Mutational analysis of a nanobody designed against ribonuclease VapC

The starting design was a nanobody (VHH) modelled against the bacterial ribonuclease VapC, with all three CDR loops and part of its framework resting on a largely hydrophobic surface. All structures and binding effects described here were predicted by computation, and none was measured experimentally.

Target sequence: MVWPDAREPCLLERFRAHSPLELALCSIVRAELLWGARNSRRVAENVERVRLFAEPLSSLPFDDDCAEHYSVIRADLAARGTPIGPNDTLIAAIALATNAVLVTRNQREFQRVENLQIEHW

Starting nanobody: QVQLQESGGGLVQPGGSLRLSCAASGFNIEHALMSWVRQAPGEGREWVSSILVVIDIIYYADSVKGRFTIARDNVKNTLYLLMDSLKSDDTAVYYCARISASRGGSDSWGQGTQVTVSS

Computed backbone of the complex, before any changes:
Amino acid sequence: MVWPDAREPCLLERFRAHSPLELALCSIVRAELLWGARNSRRVAENVERVRLFAEPLSSLPFDDDCAEHYSVIRADLAARGTPIGPNDTLIAAIALATNAVLVTRNQREFQRVENLQIEHW
Amino acid sequence: QVQLQESGGGLVQPGGSLRLSCAASGFNIEHALMSWVRQAPGEGREWVSSILVVIDIIYYADSVKGRFTIARDNVKNTLYLLMDSLKSDDTAVYYCARISASRGGSDSWGQGTQVTVSS
């Protein structure tokens, strides 16, 4: 699936002992995909593709608990001199706050975040 | 109306193989998160495998990794579970499920197909 004007989406994975695998799309990634769709030549078609992609996925917002995790991540990365992109910091915070595994095709910057579990897809 | 119909179960000896099928109607599996879940007699349901079909992200439970393969055919709107190296503790009713992510939504399940592994 091709994502116009957007990078490959990353997903958040949670497994529970008594329920099927949960796979989620955080609001930051949703915003990035929708931006790419609205900046494309085929806006209506591409917005619908994003909706279909997101339909089976849980939605995870950036809330105040995420903000606590964000502050720790950003302070640590700044202290080490290894900043990552601002949206990536928000995504990582959501993953940590929800105890999710980050599923991504681009591990490079996310690997800098301590305690973040990452799987390549 | 969403419907899922499993088939392909049966009696097989340890070490044997089976292919389960799940014919879907009322929705397009291409845009779904599909799962296989099993239930042994007197046990709770145990997740086996999932696929987010549109981008082919596939997961397996540790107990089946390397032995089972999830697959699909979007043209036939059908999900598969290829089971190799079957063991007695794989004996269960196997269910196909369409996973709904929304809080108000509910998962859709098939009726199940029995797999029995015995010598």
């Amino acid at each position: 699936m091709v994502w116009p004007d957007a990078r490959e989406p990353c997903l958040l994975e949670r497994f529970r002992a008594h329920s099927p695998l949960e796979l989620a799309l955080c609001s930051i990634v949703r915003a990035e995909l929708l931006w790419g769709a609205r900046n494309s030549r085929r806006v209506a078609e591409n917005v619908e593709r994003v909706r279909l992609f997101a339909e089976p996925l849980s939605s995870l917002p950036f809330d105040d608990d995420c903000a606590e995790h964000y502050s720790v991540i950003r302070a640590d990365l700044a202290a080490r001199g290894t900043p990552i992109g601002p949206n990536d910091t928000l995504i990582a915070a959501i993953a940590l706050a929800t105890n999710a595994v980050l599923v991504t095709r681009n591990q490079r910057e996310f690997q800098r975040v301590e305690n973040l579990q990452i799987e390549h897809w | 109306q969403v419907q899922l119909q499993e088939s392909g179960g049966g009696l097989v000896q340890p070490g044997g193989s089976l292919r389960l099928s799940c014919a879907a109607s009322g929705f397009n599996i291409e845009h779904a998160l599909m799962s296989w879940v099993r239930q042994a007699p007197g046990e709770g349901r145990e997740w086996v495998s999932s696929i987010l079909v549109v981008i082919d992200i596939i997961y397996y439970a540790d107990s089946v990794k390397g032995r089972f393969t999830i697959a699909r055919d979007n043209v036939k709107n059908t999900l598969y579970l290829l089971m190799d190296s079957l063991k007695s503790d794989d004996t269960a009713v196997y269910y196909c499920a369409r996973i709904s992510a929304s809080r108000g939504g509910s998962d859709s399940w098939g009726q199940g197909t029995q797999v029995t592994v015995s010598s």

Residues are numbered sequentially along each chain, not by an antibody scheme. CDR2 covered target E13, L21, L23, F53, L57 and W121, while CDR1 met target L23 and L52. CDR3 lay against target P20, P56 and L57, and the framework against target P20 and L21. Each mutant was compared with its parent, the best design up to that point.

A32S, in CDR1, left predicted binding essentially unchanged. Alanine and serine both only grazed target P56, so the added hydroxyl apparently had little to engage. The starting design remained the parent.

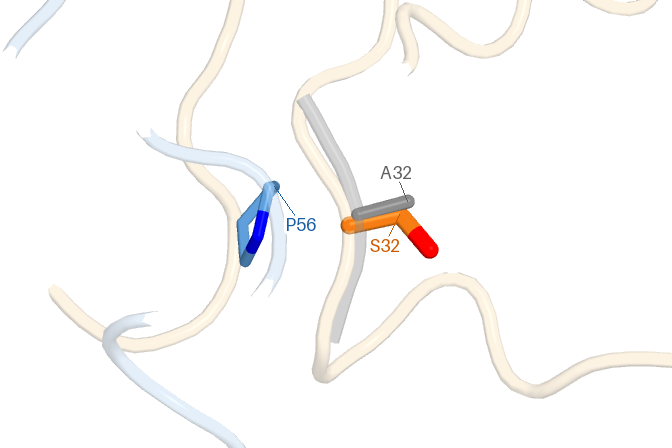
A32S beside target P56, with the old side chain gray, the new one orange and the target blue. Only one of the repeated predictions is pictured each time, with dashes for its possible hydrogen bonds; the description keeps to bonds found in a majority of the models.

I99L, in CDR3, had a neutral predicted effect and was not kept. Both isomers rested on target P20. Elsewhere, binder Y59 gained a hydrogen bond to target E13, and binder A101 lost contact with target P56.

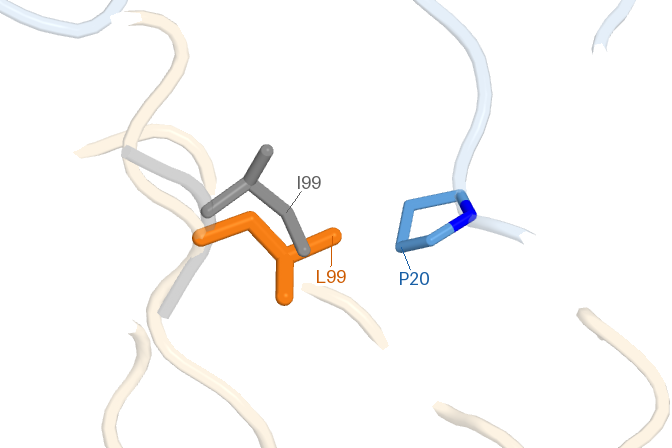
I99L with target P20.

With V54A in CDR2 and A101N in CDR3, predicted affinity rose sharply. The smaller A54 still touched target F53. A101 had lain against target P56 and L57, whereas N101 contacted E22, L57 and S58, hydrogen-bonded to the L23 backbone and formed a main-chain hydrogen bond with P56. Binder Y59 and S102 gained hydrogen bonds to target E13 and the E55 backbone, respectively. An amide plausibly suited this exposed backbone, although the comparison did not separate the mutations. Both were carried forward.

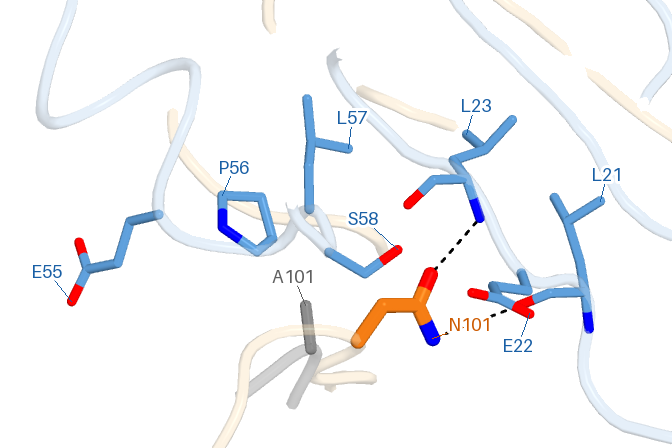
A101N with target L21 to L23 and E55 to S58.

I55R in CDR2, combined with N101Y, was predicted to impair binding severely. The mutant could not be placed reliably on the target, so its contacts were unknown. In the parent, which was retained, I55 lay against target F53 and W121. A charge at that aromatic patch, a bulky ring replacing the amide, or both may have been responsible.

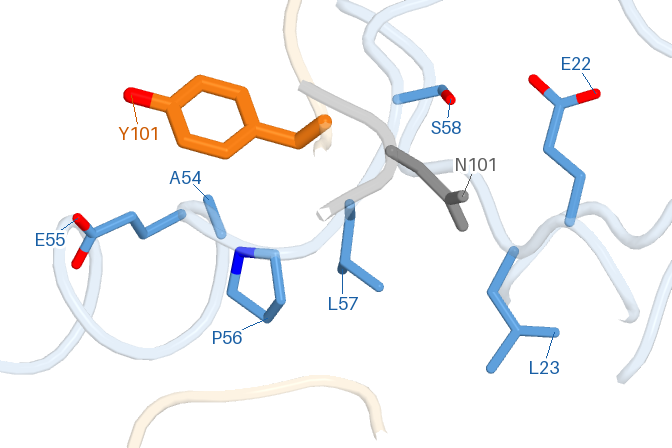
N101Y with target E22, L23 and A54 to S58.

Pairing H31Y in CDR1 with N101A made little difference to predicted affinity. Tyrosine kept histidine's contact with target L52 and also reached M1. A101 made main-chain hydrogen bonds with target P56 and S58 but lacked the bond to L23, and binder S102 lost its bond to target E55. A gain and a loss may have cancelled, and the parent stayed.

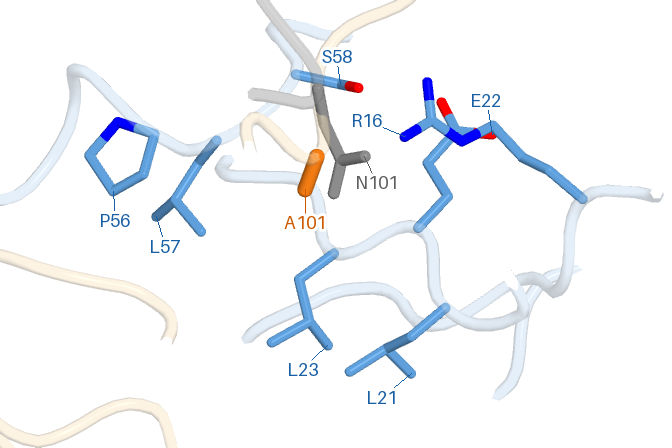
N101A with target L21 to L23 and P56 to S58.

H31Y alone was predicted to improve binding and entered the parent. The larger ring extended from target L52 to M1 and R49, hydrogen-bonding to the latter. Binder A54 also gained contact with target M1, and binder I55 with target P9 and L11. Since the preceding mutant differed only by alanine at 101, asparagine appeared to be preferred there.

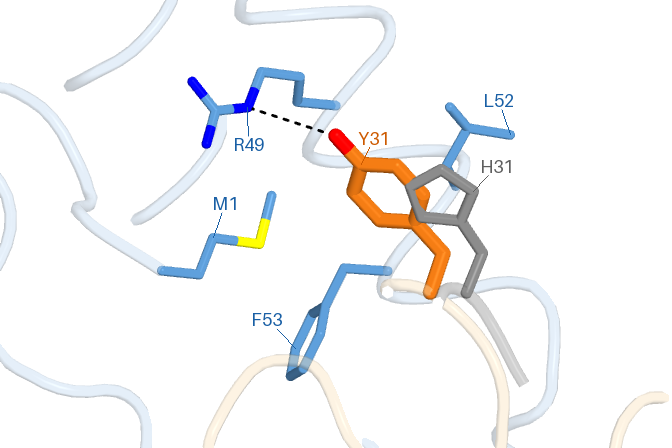
H31Y with target M1, R49, L52 and F53.

Predicted binding was much weaker with the CDR2 mutations L52H and Y59P, which were discarded. Histidine kept leucine's contacts with target F53 and L57 and hydrogen-bonded to the F53 backbone, but lost L23. Proline touched target W121, giving up tyrosine's hydrogen bond to E13 and its cover of L21 and L23. A new salt bridge between binder D56 and target R105 apparently could not offset the lost hydrophobic packing.

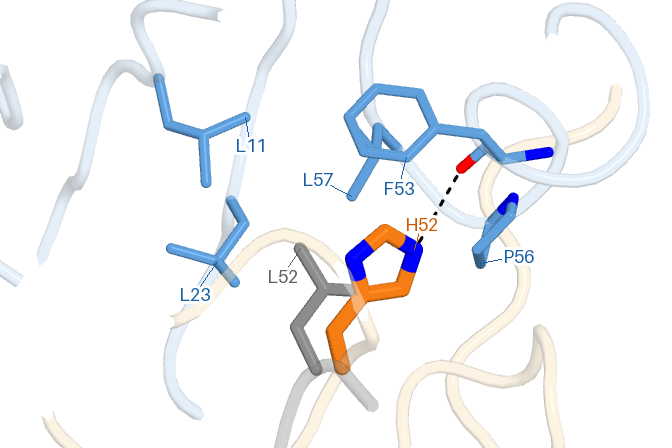
Binder L52H with target L11, L23, F53, P56 and L57.

R98H and S102I, both in CDR3, had a strongly negative predicted effect and were dropped. R98 had only brushed target E55, and histidine found no consistent partner. Isoleucine leaned on E55 but lacked serine's hydrogen bond to its backbone, and binder I55 lost a main-chain bond to target W121. These polar losses may have mattered, though neither mutation was tested alone.

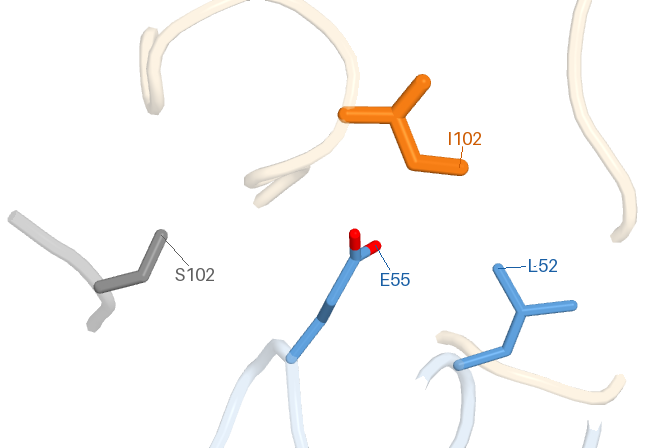
S102I with target L52 and E55, the old binder superimposed on the new pose.

Predicted affinity fell steeply with Y31Q, so tyrosine stayed. Glutamine touched only target L52, losing M1 and R49, and binder I55 lost its contact with target L11 and its bond to W121. A flexible polar chain probably could not replace the ring's broad packing surface.

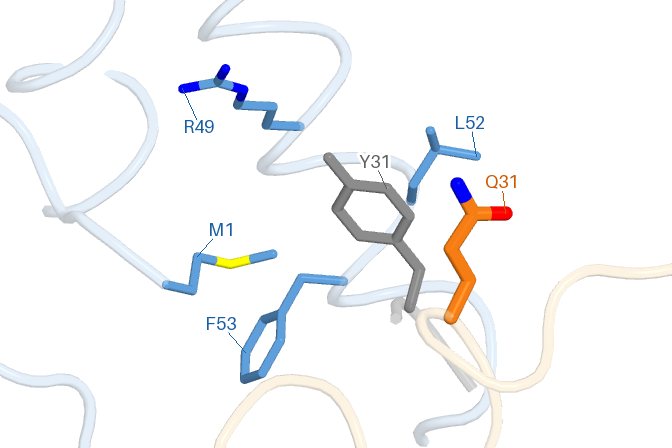
Y31Q with target M1, R49, L52 and F53.

Y31I together with L52F greatly decreased predicted affinity, and neither was kept. I31 reached only target L52. F52 added target L11 and P56 to leucine's contacts, but binder A54 lost its packing against target M1, and binder I55 against target W3 and P9. The shorter residue at 31 or crowding at 52 may have shifted CDR2.

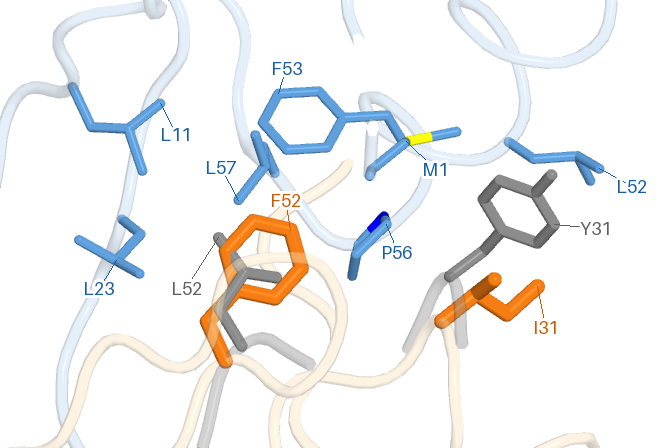
Binder L52F and Y31I with target M1, L11, L23, L52, F53, P56 and L57.

S102N was predicted neither to improve nor to impair binding appreciably, and serine was retained. Both residues hydrogen-bonded to the backbone of target E55, suggesting that either small polar side chain could serve.

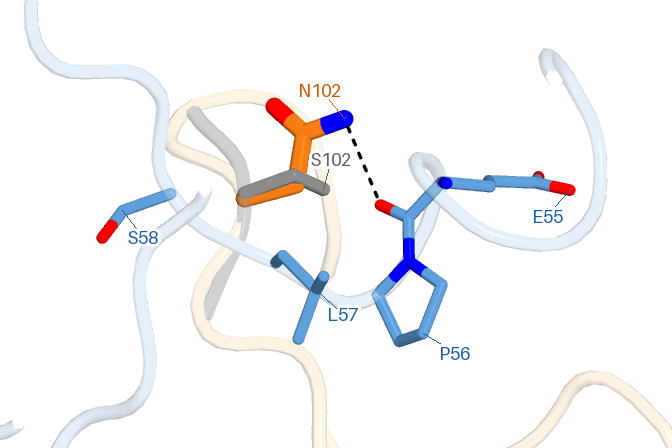
S102N with target E55 to S58.

With L33I in CDR1 and I57L in CDR2, predicted binding was stronger. L33 had only skimmed target L23 and P56, whereas I33 settled against target P56 and L57. Binder residue 57 kept target W121 and exchanged L11 for L23 and V103. Both mutations changed branching while preserving hydrophobicity, which suggested a closer fit at one or both sites. This mutant became the parent.

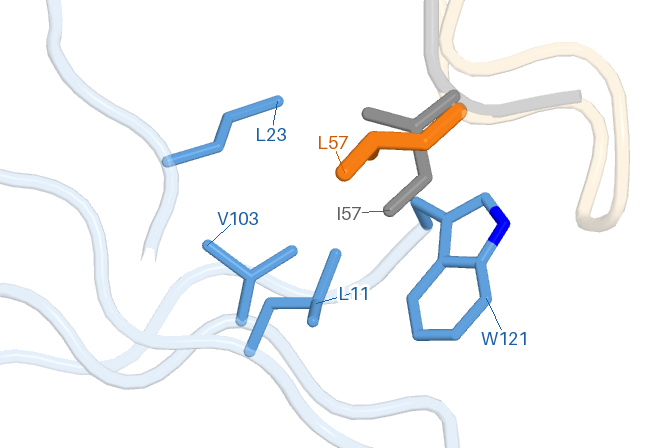
Binder I57L with target L11, L23, V103 and W121.

The predicted effect of Y31W with N101D was negative, and the pair was set aside. In this parent Y31 contacted only target M1 and L52, to which tryptophan added R49 and F53. Aspartate, however, merely rested on target P56, without asparagine's hydrogen bonds. Its carboxylate cannot donate such a bond and may have been unfavorable near target E22. Binder R103 also approached the like-charged target R30.

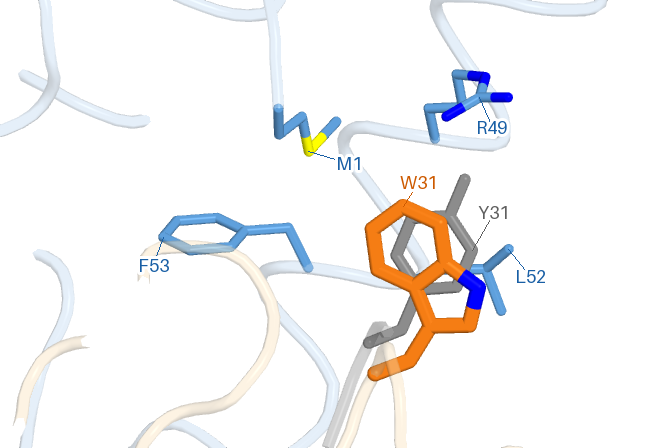
Y31W with target M1, R49, L52 and F53.

Predicted affinity held steady when A54G was combined with S100N in CDR3, leaving the parent in place. Glycine lost alanine's packing against target M1 and F53 but preserved the main-chain hydrogen bond with M1, so the methyl group seemed dispensable. Residue 100 remained peripheral, lightly touching target P56 and now E55.

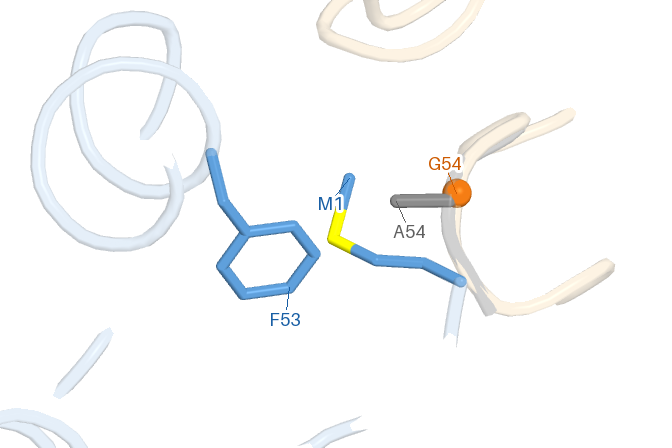
A54G with target M1 and F53.

D56T in CDR2 with S100G was predicted to impair binding and was not adopted. Residue 56 stayed at the margin of target W121, and glycine lost serine's faint contact with target P56. Binder N101 traded its hydrogen bond to target L23 for bonds to the E55 and P56 backbone. Glycine may have loosened CDR3, but its effect was not isolated.

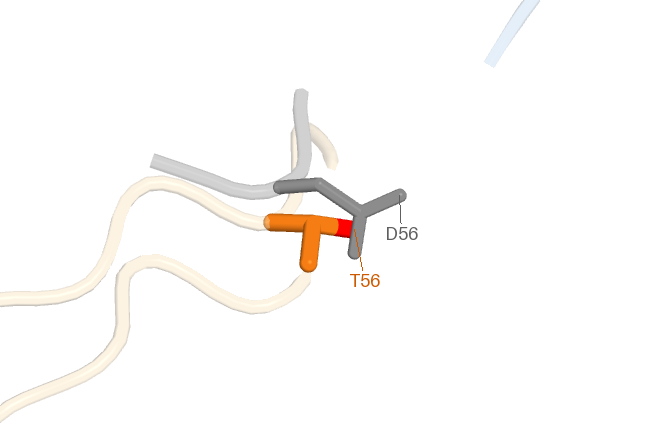
D56T, with no target residue close enough to be drawn.

With Y31L, predicted affinity decreased, and the parent was kept. Leucine touched target M1 and L52 just as tyrosine had, so its own contacts did not explain the result. Nearby, binder L52 lost contact with target L57, while binder I33 gained target L23.

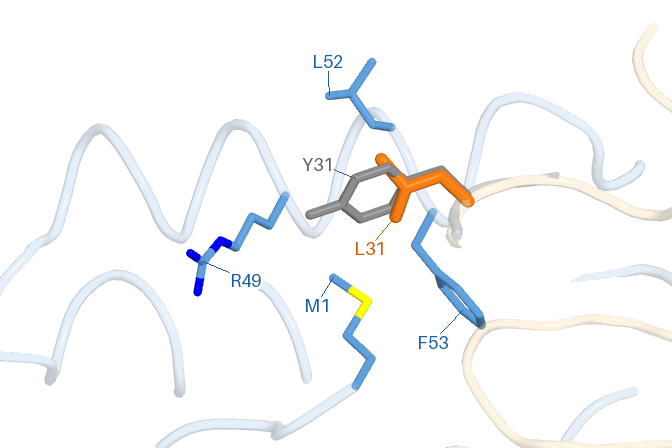
Y31L with target M1, R49, L52 and F53.

The best design overall carried H31Y, L33I, V54A, I57L and A101N. Its interface was modelled with confidence, and its predicted binding was much stronger than that of the starting design.

Final nanobody: QVQLQESGGGLVQPGGSLRLSCAASGFNIEYAIMSWVRQAPGEGREWVSSILVAIDLIYYADSVKGRFTIARDNVKNTLYLLMDSLKSDDTAVYYCARISNSRGGSDSWGQGTQVTVSS

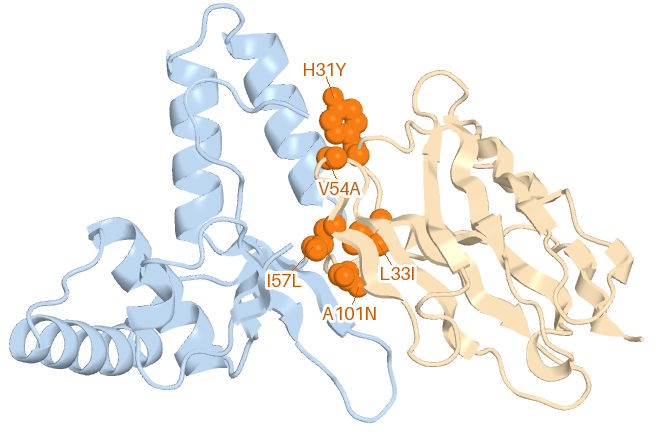
The final complex, with the target pale blue, the binder pale orange and side chains that differ from the start as orange spheres.

Overall, the predictions favored a hydrophobic center edged by hydrogen bonds to the target backbone. Aliphatic side chains at binder positions 33, 52, 55 and 57 covered the patch around target L23, F53, L57 and W121, while binder Y59 joined packing to a hydrogen bond with target E13. Tyrosine was preferred at 31, against target M1 and L52, and a small residue sufficed at 54. In CDR3, the models favored asparagine at 101 and serine or asparagine at 102, facing the backbone of target L23, P56 and E55.

The predictions argued against glutamine or leucine at binder position 31. On the less certain evidence of paired mutations, they also disfavored polar, charged or bulkier residues at 52 and 55, proline at 59, and side chains at 101 or 102 that gave up the hydrogen bonds to the target backbone.